The target is an ArpU family transcriptional regulator from Bacillales.

Target sequence: MQDLLVNIDGKATQDAVEDTLRQYRTYMLTTHEEMMPSITAKYTLEMPNYSNIKQSSVENAAVKMADFKQEYLRFLKWFNRGFCKLSKIERQIIFMAYLEVEPMYNYEIYTEMRMSESKYYRIRRRALYKLAIGLGIEVYEHEGVKE

Starting binder sequence: MDKELVKKALEIFREEARKALKEMGYSEEEIEKTEKILLIGLGDYVNDNPEEVEKLPSPEEIILAFFEENADDLPDLYPILKEIEKRIKELLKQ

The predicted pose of the binder on its target:
Amino acid sequence: MQDLLVNIDGKATQDAVEDTLRQYRTYMLTTHEEMMPSITAKYTLEMPNYSNIKQSSVENAAVKMADFKQEYLRFLKWFNRGFCKLSKIERQIIFMAYLEVEPMYNYEIYTEMRMSESKYYRIRRRALYKLAIGLGIEVYEHEGVKE
Amino acid sequence: MDKELVKKALEIFREEARKALKEMGYSEEEIEKTEKILLIGLGDYVNDNPEEVEKLPSPEEIILAFFEENADDLPDLYPILKEIEKRIKELLKQ
């Protein structure tokens, strides 16, 4: 199983996907409710309604604001395409650990999900790696090894 | 556990997954991403369920057992998994 990920730098890949999750949280803190995705009972992200975002009455107030909304929606669509490739349990763990407004401590998560600590961390690590691959941000070991 | 049988299951799954994705019109980039994710899933199923996998007589049945346990939880991949499942079942008829 681990041989399927030959040449992937585990630490660098985890760092990259956690950076992306922090970017998601930054958007959450700077974007208001009608532009936020919602979460389903199966832990899938439902995209915001575009018709509510593209109101013609809000025009020309700030070009930078329009650019931010386009960049945010592109990021969210891209993130969701990777997130949807995870299993329900994996999505649940990522949501609880990283995406909720008040992220849960790890022990609260595996206690609530009724799984052992070792199983929880194994699945969480797997979820991060699968998310990185789905987003295309996984990091491979480099030729720097030859130095 | 029979490591050769598991190795064959991974090889067959990879091959049939790539065929299905290509036929469904996925780009090579998306094929590579999706293939890796599916192989990780099958590998994890095998490692998490050694006693169940040990009872299975063929690589194709290992793949089908993985689908039974996991297909409903992969919403973006469900159509792809259904197509792969169909192909694996056809291999069993041979």

Every structure and every change in binding described here is a computed prediction, and none is confirmed by measurement.

## Tyrosine at 44

We begin with Asp44Tyr, and predicted binding is weaker than for the starting design, which remains our baseline. Asp44, in the binder's second helix, lies against the target's Arg126 and forms a salt bridge with it. Tyrosine trades that charge for a bulky ring, and the variant has no reliable pose from which to read new contacts.

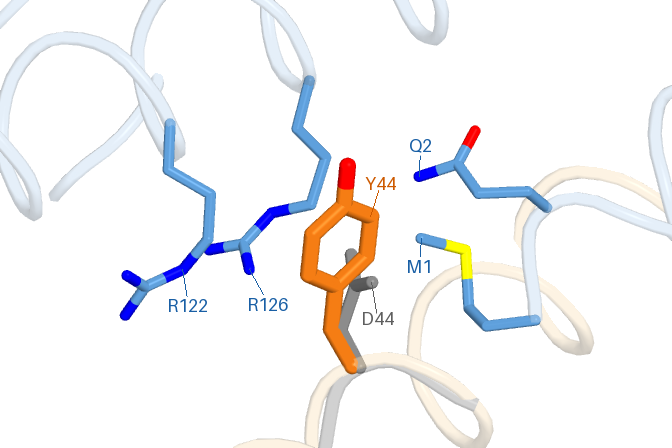
Asp44Tyr laid onto the earlier design's pose, with the old side chain gray, the new one orange, and target Met1, Gln2, Arg122 and Arg126 blue. Each close-up shows one of several predicted models, with close polar atoms joined by dashes; only those that persist from model to model count as bonds in the text.

## Tryptophan at 36

With Lys36Trp, binding is expected to fall sharply from the baseline. Lys36, on the same helix, rests on the target's Ile133, pairs with its Glu138 and hydrogen-bonds to its Tyr140. The variant's placement is uncertain, but a rigid, uncharged ring is plausibly a poor substitute for that flexible, positive side chain.

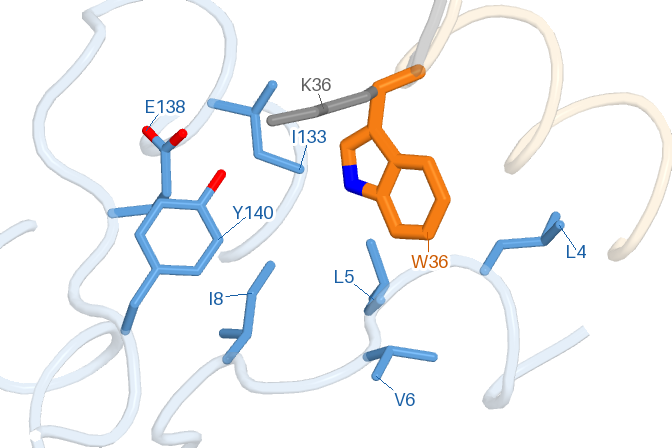
Lys36Trp laid onto the earlier design's pose, near target Ile133, Glu138 and Tyr140.

## Phenylalanine at 24

The Met24Phe variant is modelled to associate more readily, and it becomes the baseline. This position is in the binder's first helix, and neither side chain keeps steady contact with the target. The ring might help the binder's own packing, but the contacts do not explain the gain.

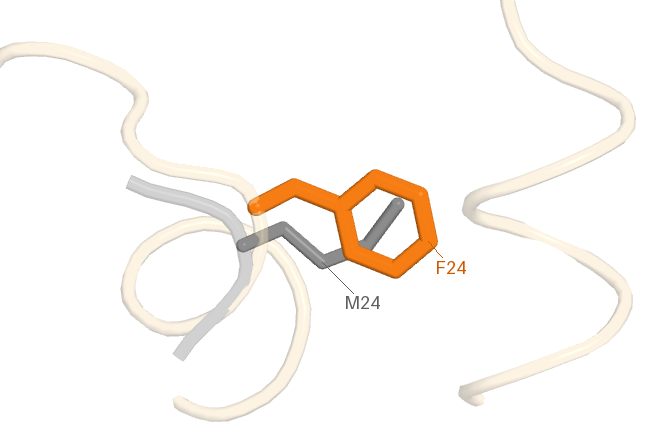
Met24Phe, with no target residue close enough to draw.

## Leucine at 37

Ile37Leu probably leaves the binder holding far less tightly, by prediction. In the second helix, Ile37 nestles against the target's Lys85, Lys130 and Ile133, whereas the leucine variant finds no dependable pose. Leucine is equally large and greasy but branches farther from the backbone, so shape may matter here.

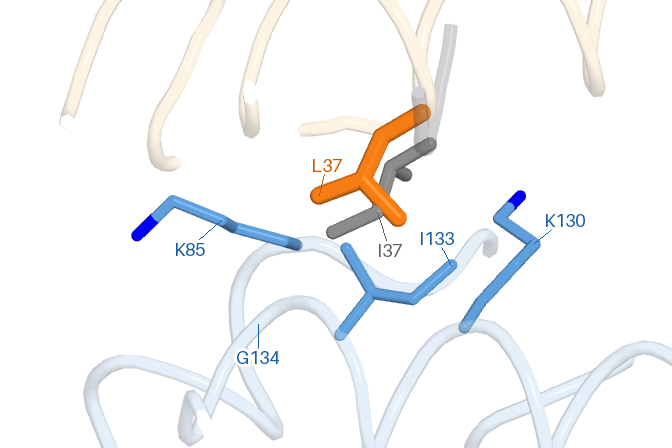
Ile37Leu beside target Lys85, Lys130, Ile133 and Gly134.

## Valine at 37

Next we look at Ile37Val, which is predicted to enhance binding, and we carry it forward. Valine keeps isoleucine's target partners. Meanwhile, binder Lys33 gains contact with target Gly134 and Leu135, binder Lys36 gains a salt bridge to Glu138 that the preceding baseline lacks, and binder Leu74 leaves target Ser87. Valine branches close to the backbone, like isoleucine, and its smaller size may let the helix settle better.

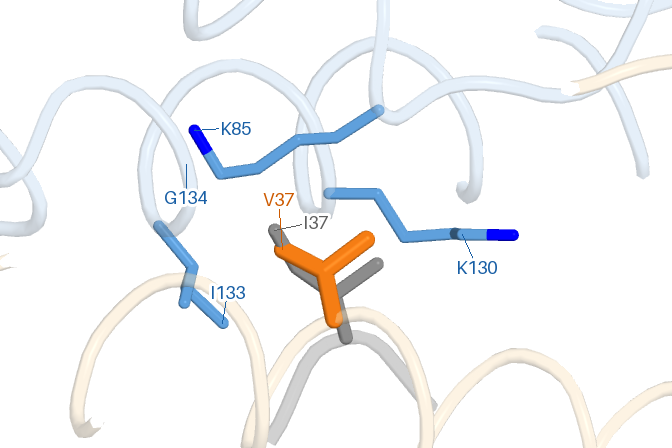
Ile37Val beside target Lys85, Lys130, Ile133 and Gly134.

## Tryptophan at 30

For Glu30Trp, the computed call is binding much weaker than the baseline's. Glu30, early in the second helix, forms a salt bridge with the target's Lys85. The tryptophan variant cannot be placed with confidence, and either lost charge or added bulk could be responsible.

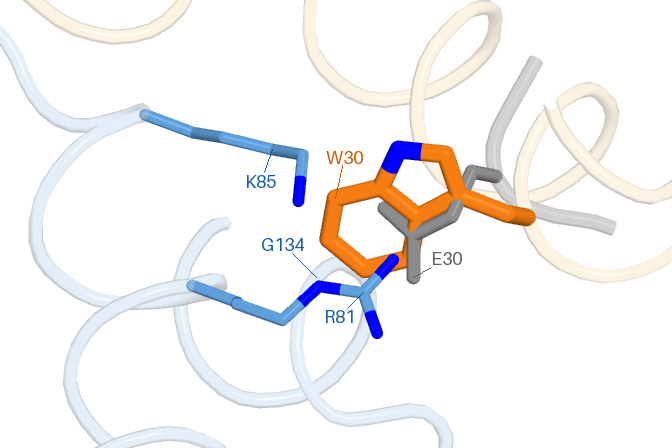
Glu30Trp near target Arg81, Lys85 and Gly134.

## Glutamine at 30

Once we consider Glu30Gln, binding is expected to decrease steeply. Glutamine has nearly glutamate's shape but no charge, and in place of the salt bridge it only grazes the target's Arg81 and Lys85. That points to charge as what matters.

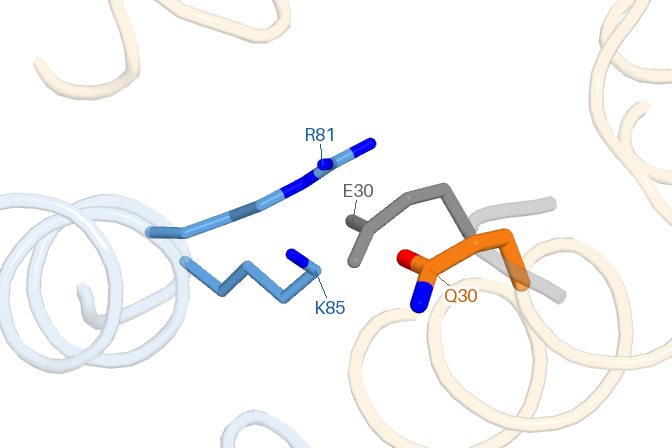
Glu30Gln near target Arg81 and Lys85.

## Serine at 44

The Asp44Ser variant is predicted to associate about as readily as the baseline, so we keep aspartate. In the baseline, Asp44 pairs with the target's Arg126 but also sits near its negative Glu90. Serine still touches Arg126 while shedding both the attraction and the repulsion, which may offset each other. Elsewhere, binder Leu74 regains target Ser87, while binder Lys36 loses target Leu4 and Glu138, and binder Asp73 loses target Lys88.

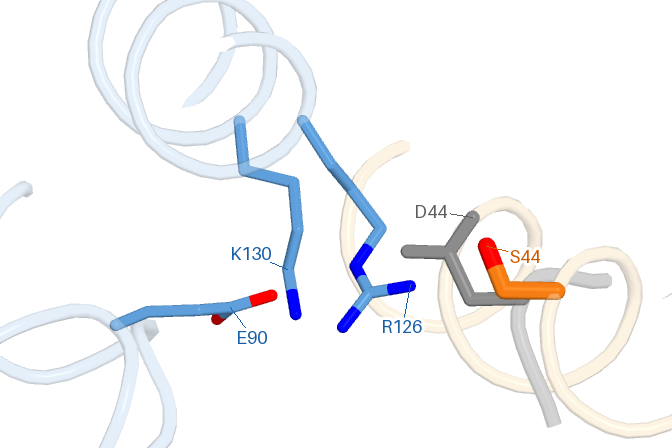
Asp44Ser among target Glu90, Arg126 and Lys130.

## Glutamine at 11

Glu11Gln likely leaves modelled binding about as tight as before, and the baseline stands. Neither residue at this first-helix position holds a steady target contact, which fits the indifference to charge. Binder Leu77 loses contact with target Lys85 at no evident cost.

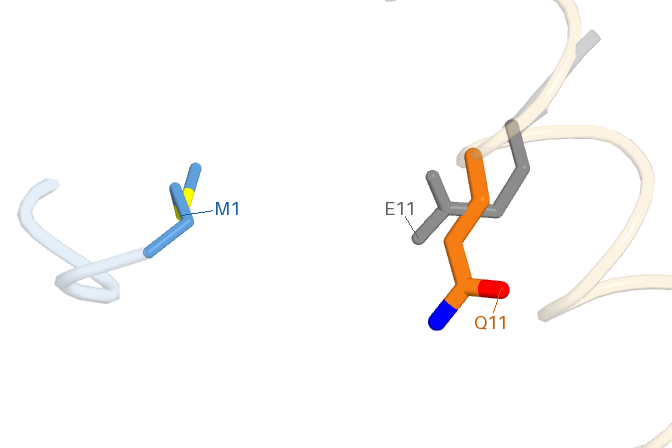
Glu11Gln with target Met1.

## Alanine at 30

Now take Glu30Ala, where the prediction is greatly reduced binding. Alanine gives up the bridge to the target's Lys85 and makes no lasting contact. Binder Thr34 also loses Lys85, and binder Lys33 loses target Gly134 and Leu135. Large, similar-sized and small neutral residues all fare badly here, suggesting that the negative charge anchors this end of the helix.

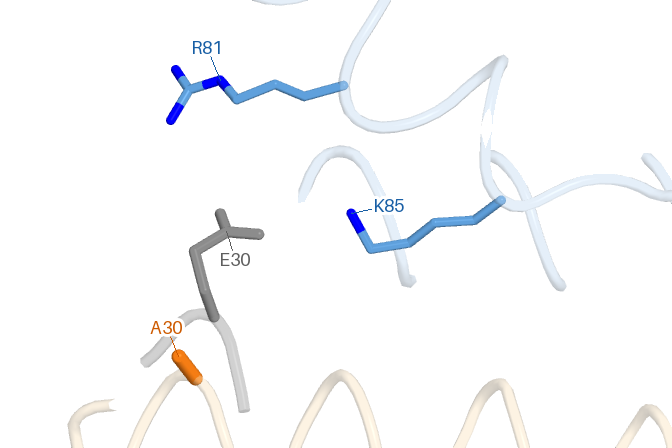
Glu30Ala near target Arg81 and Lys85.

## Arginine at 36

For Lys36Arg, predicted binding is essentially unchanged, and lysine stays. Arginine preserves the contact with target Ile133 and the salt bridge to Glu138, while exchanging contact with target Leu4 for a hydrogen bond to Tyr140. Either long, positive side chain seems to serve.

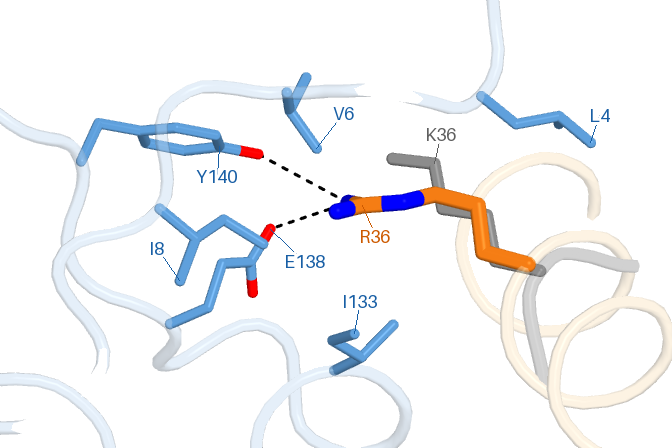
Lys36Arg among target Leu4, Ile133, Glu138 and Tyr140.

## Asparagine at 44

With Asp44Asn, binding is expected to increase greatly, and this becomes the baseline. Asparagine stays against the target's Arg126, without the salt bridge or the repulsion from Glu90. Binder Ile40 gains target Ile133, while binder Asp48, Asp73 and Leu74 lose target Arg122, Lys88 and Lys85, respectively.

Removing charge cannot be the whole explanation, since serine brings no predicted gain and tyrosine a loss. Perhaps asparagine benefits from being neutral while keeping aspartate's size and shape.

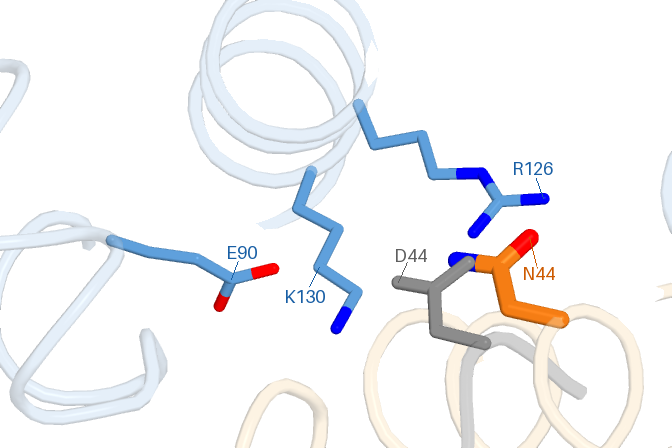
Asp44Asn among target Glu90, Arg126 and Lys130.

## Glutamate at 41

The Gly41Glu variant is computed to associate far less readily than the baseline. Gly41, in the second helix, just brushes the target's Lys130. Glutamate lies against target Arg126 and Tyr129, making a salt bridge and a hydrogen bond, respectively.

But the pose shifts. Binder Lys33 leaves the target's Gly134, Leu135 and Gly136 for Ile133, and binder Leu10 and Arg14 meet target Leu5. There may be too little room for glutamate in the original arrangement, so attractive new contacts need not mean a better design.

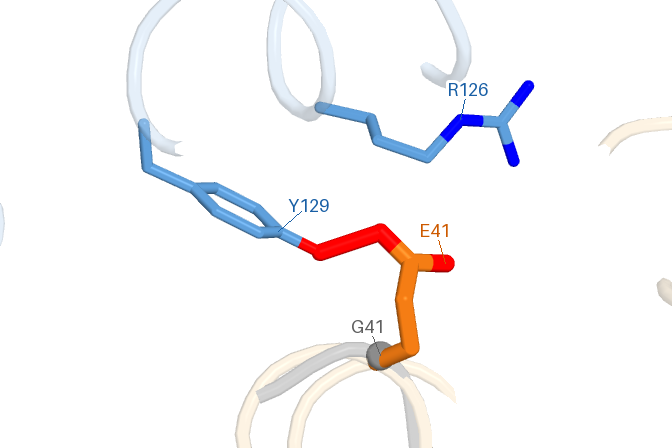
Gly41Glu, with the old binder laid onto the new pose, beside target Arg126 and Tyr129.

## Asparagine at 74

Leu74Asn probably leaves predicted binding much looser, so we keep leucine. This binder loop residue only skims the target's Ser87, and asparagine skims Arg126 instead. The binder moves, its Lys33 again leaving target Gly134 through Gly136 for Ile133. Such light contact hardly explains the loss, though leucine may help hold the loop in shape.

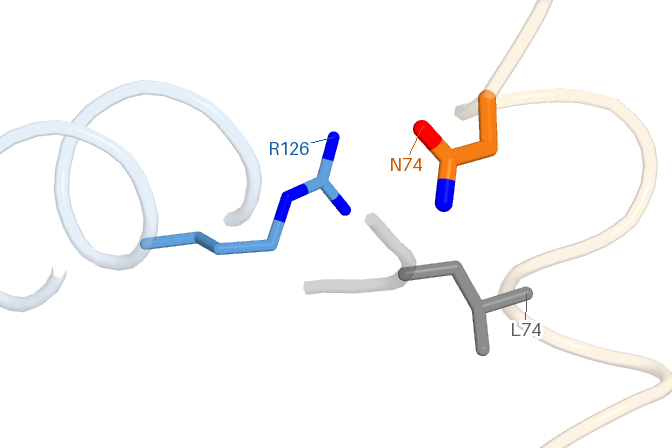
Leu74Asn, with the old binder laid onto the new pose, near target Arg126.

## Threonine at 70

We turn to Asn70Thr, and the predicted call is a large reduction in binding. Neither residue at this binder loop position steadily touches the target, yet the pose shifts and binder Lys33 makes the same move. Direct contacts offer no explanation, but branched threonine may disturb a backbone shape that asparagine allows.

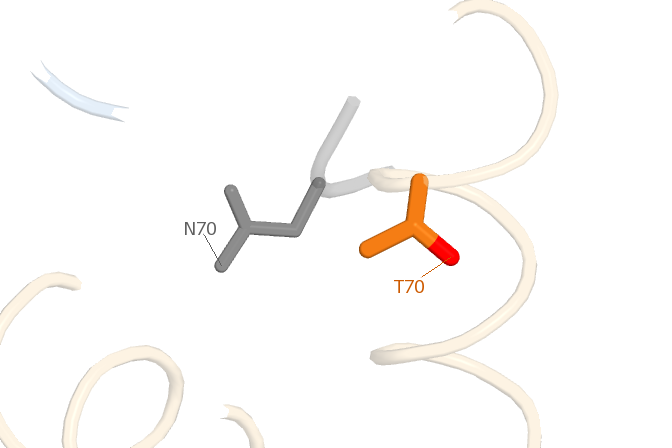
Asn70Thr, with the old binder laid onto the new pose and no target residue close enough to draw.

## What the target asks for

The best design carries Met24Phe, Ile37Val and Asp44Asn. It is predicted to bind far better than the start, with a confidently modelled interface.

Final binder sequence: MDKELVKKALEIFREEARKALKEFGYSEEEIEKTEKVLLIGLGNYVNDNPEEVEKLPSPEEIILAFFEENADDLPDLYPILKEIEKRIKELLKQ

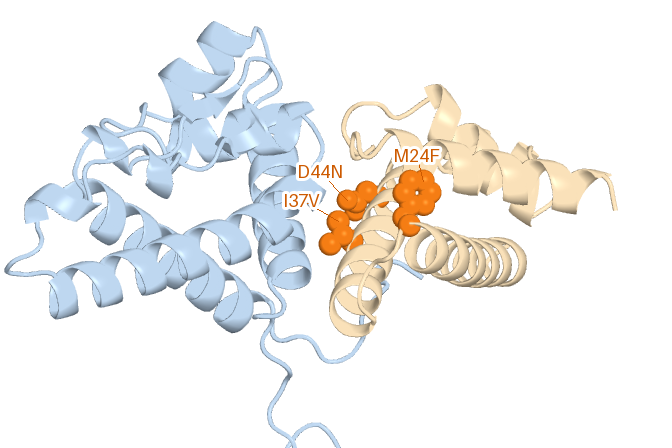
The final complex, with the target pale blue, the binder pale orange and the side chains that differ from the start as orange spheres.

The binder's second helix carries most of the interface. The predictions favor a negative residue at 30, facing target Arg81 and Lys85, and lysine or arginine at 36, facing target Glu138. At 37 they favor valine, small and branched near the backbone, against target Lys85, Lys130 and Ile133. At 44 they favor neutral asparagine against target Arg126. Away from the interface, they prefer phenylalanine at 24.

Other contacts appear in the model but are untested by replacement. Binder Lys33 lies along target Gly134 through Gly136, and binder Ile40 meets target Leu4, Tyr129, Lys130 and Ile133. Binder Asp48, Asp72 and Asp73 pair with target Arg126, Lys119 and Lys130, respectively.

The predictions argue against neutralizing Glu30, placing large rings at 36 or 44, or using leucine at 37. They also favor keeping the binder's Gly41, Asn70 and Leu74, where the replacements tried shift the whole pose even though the original residues have little or no contact with the target.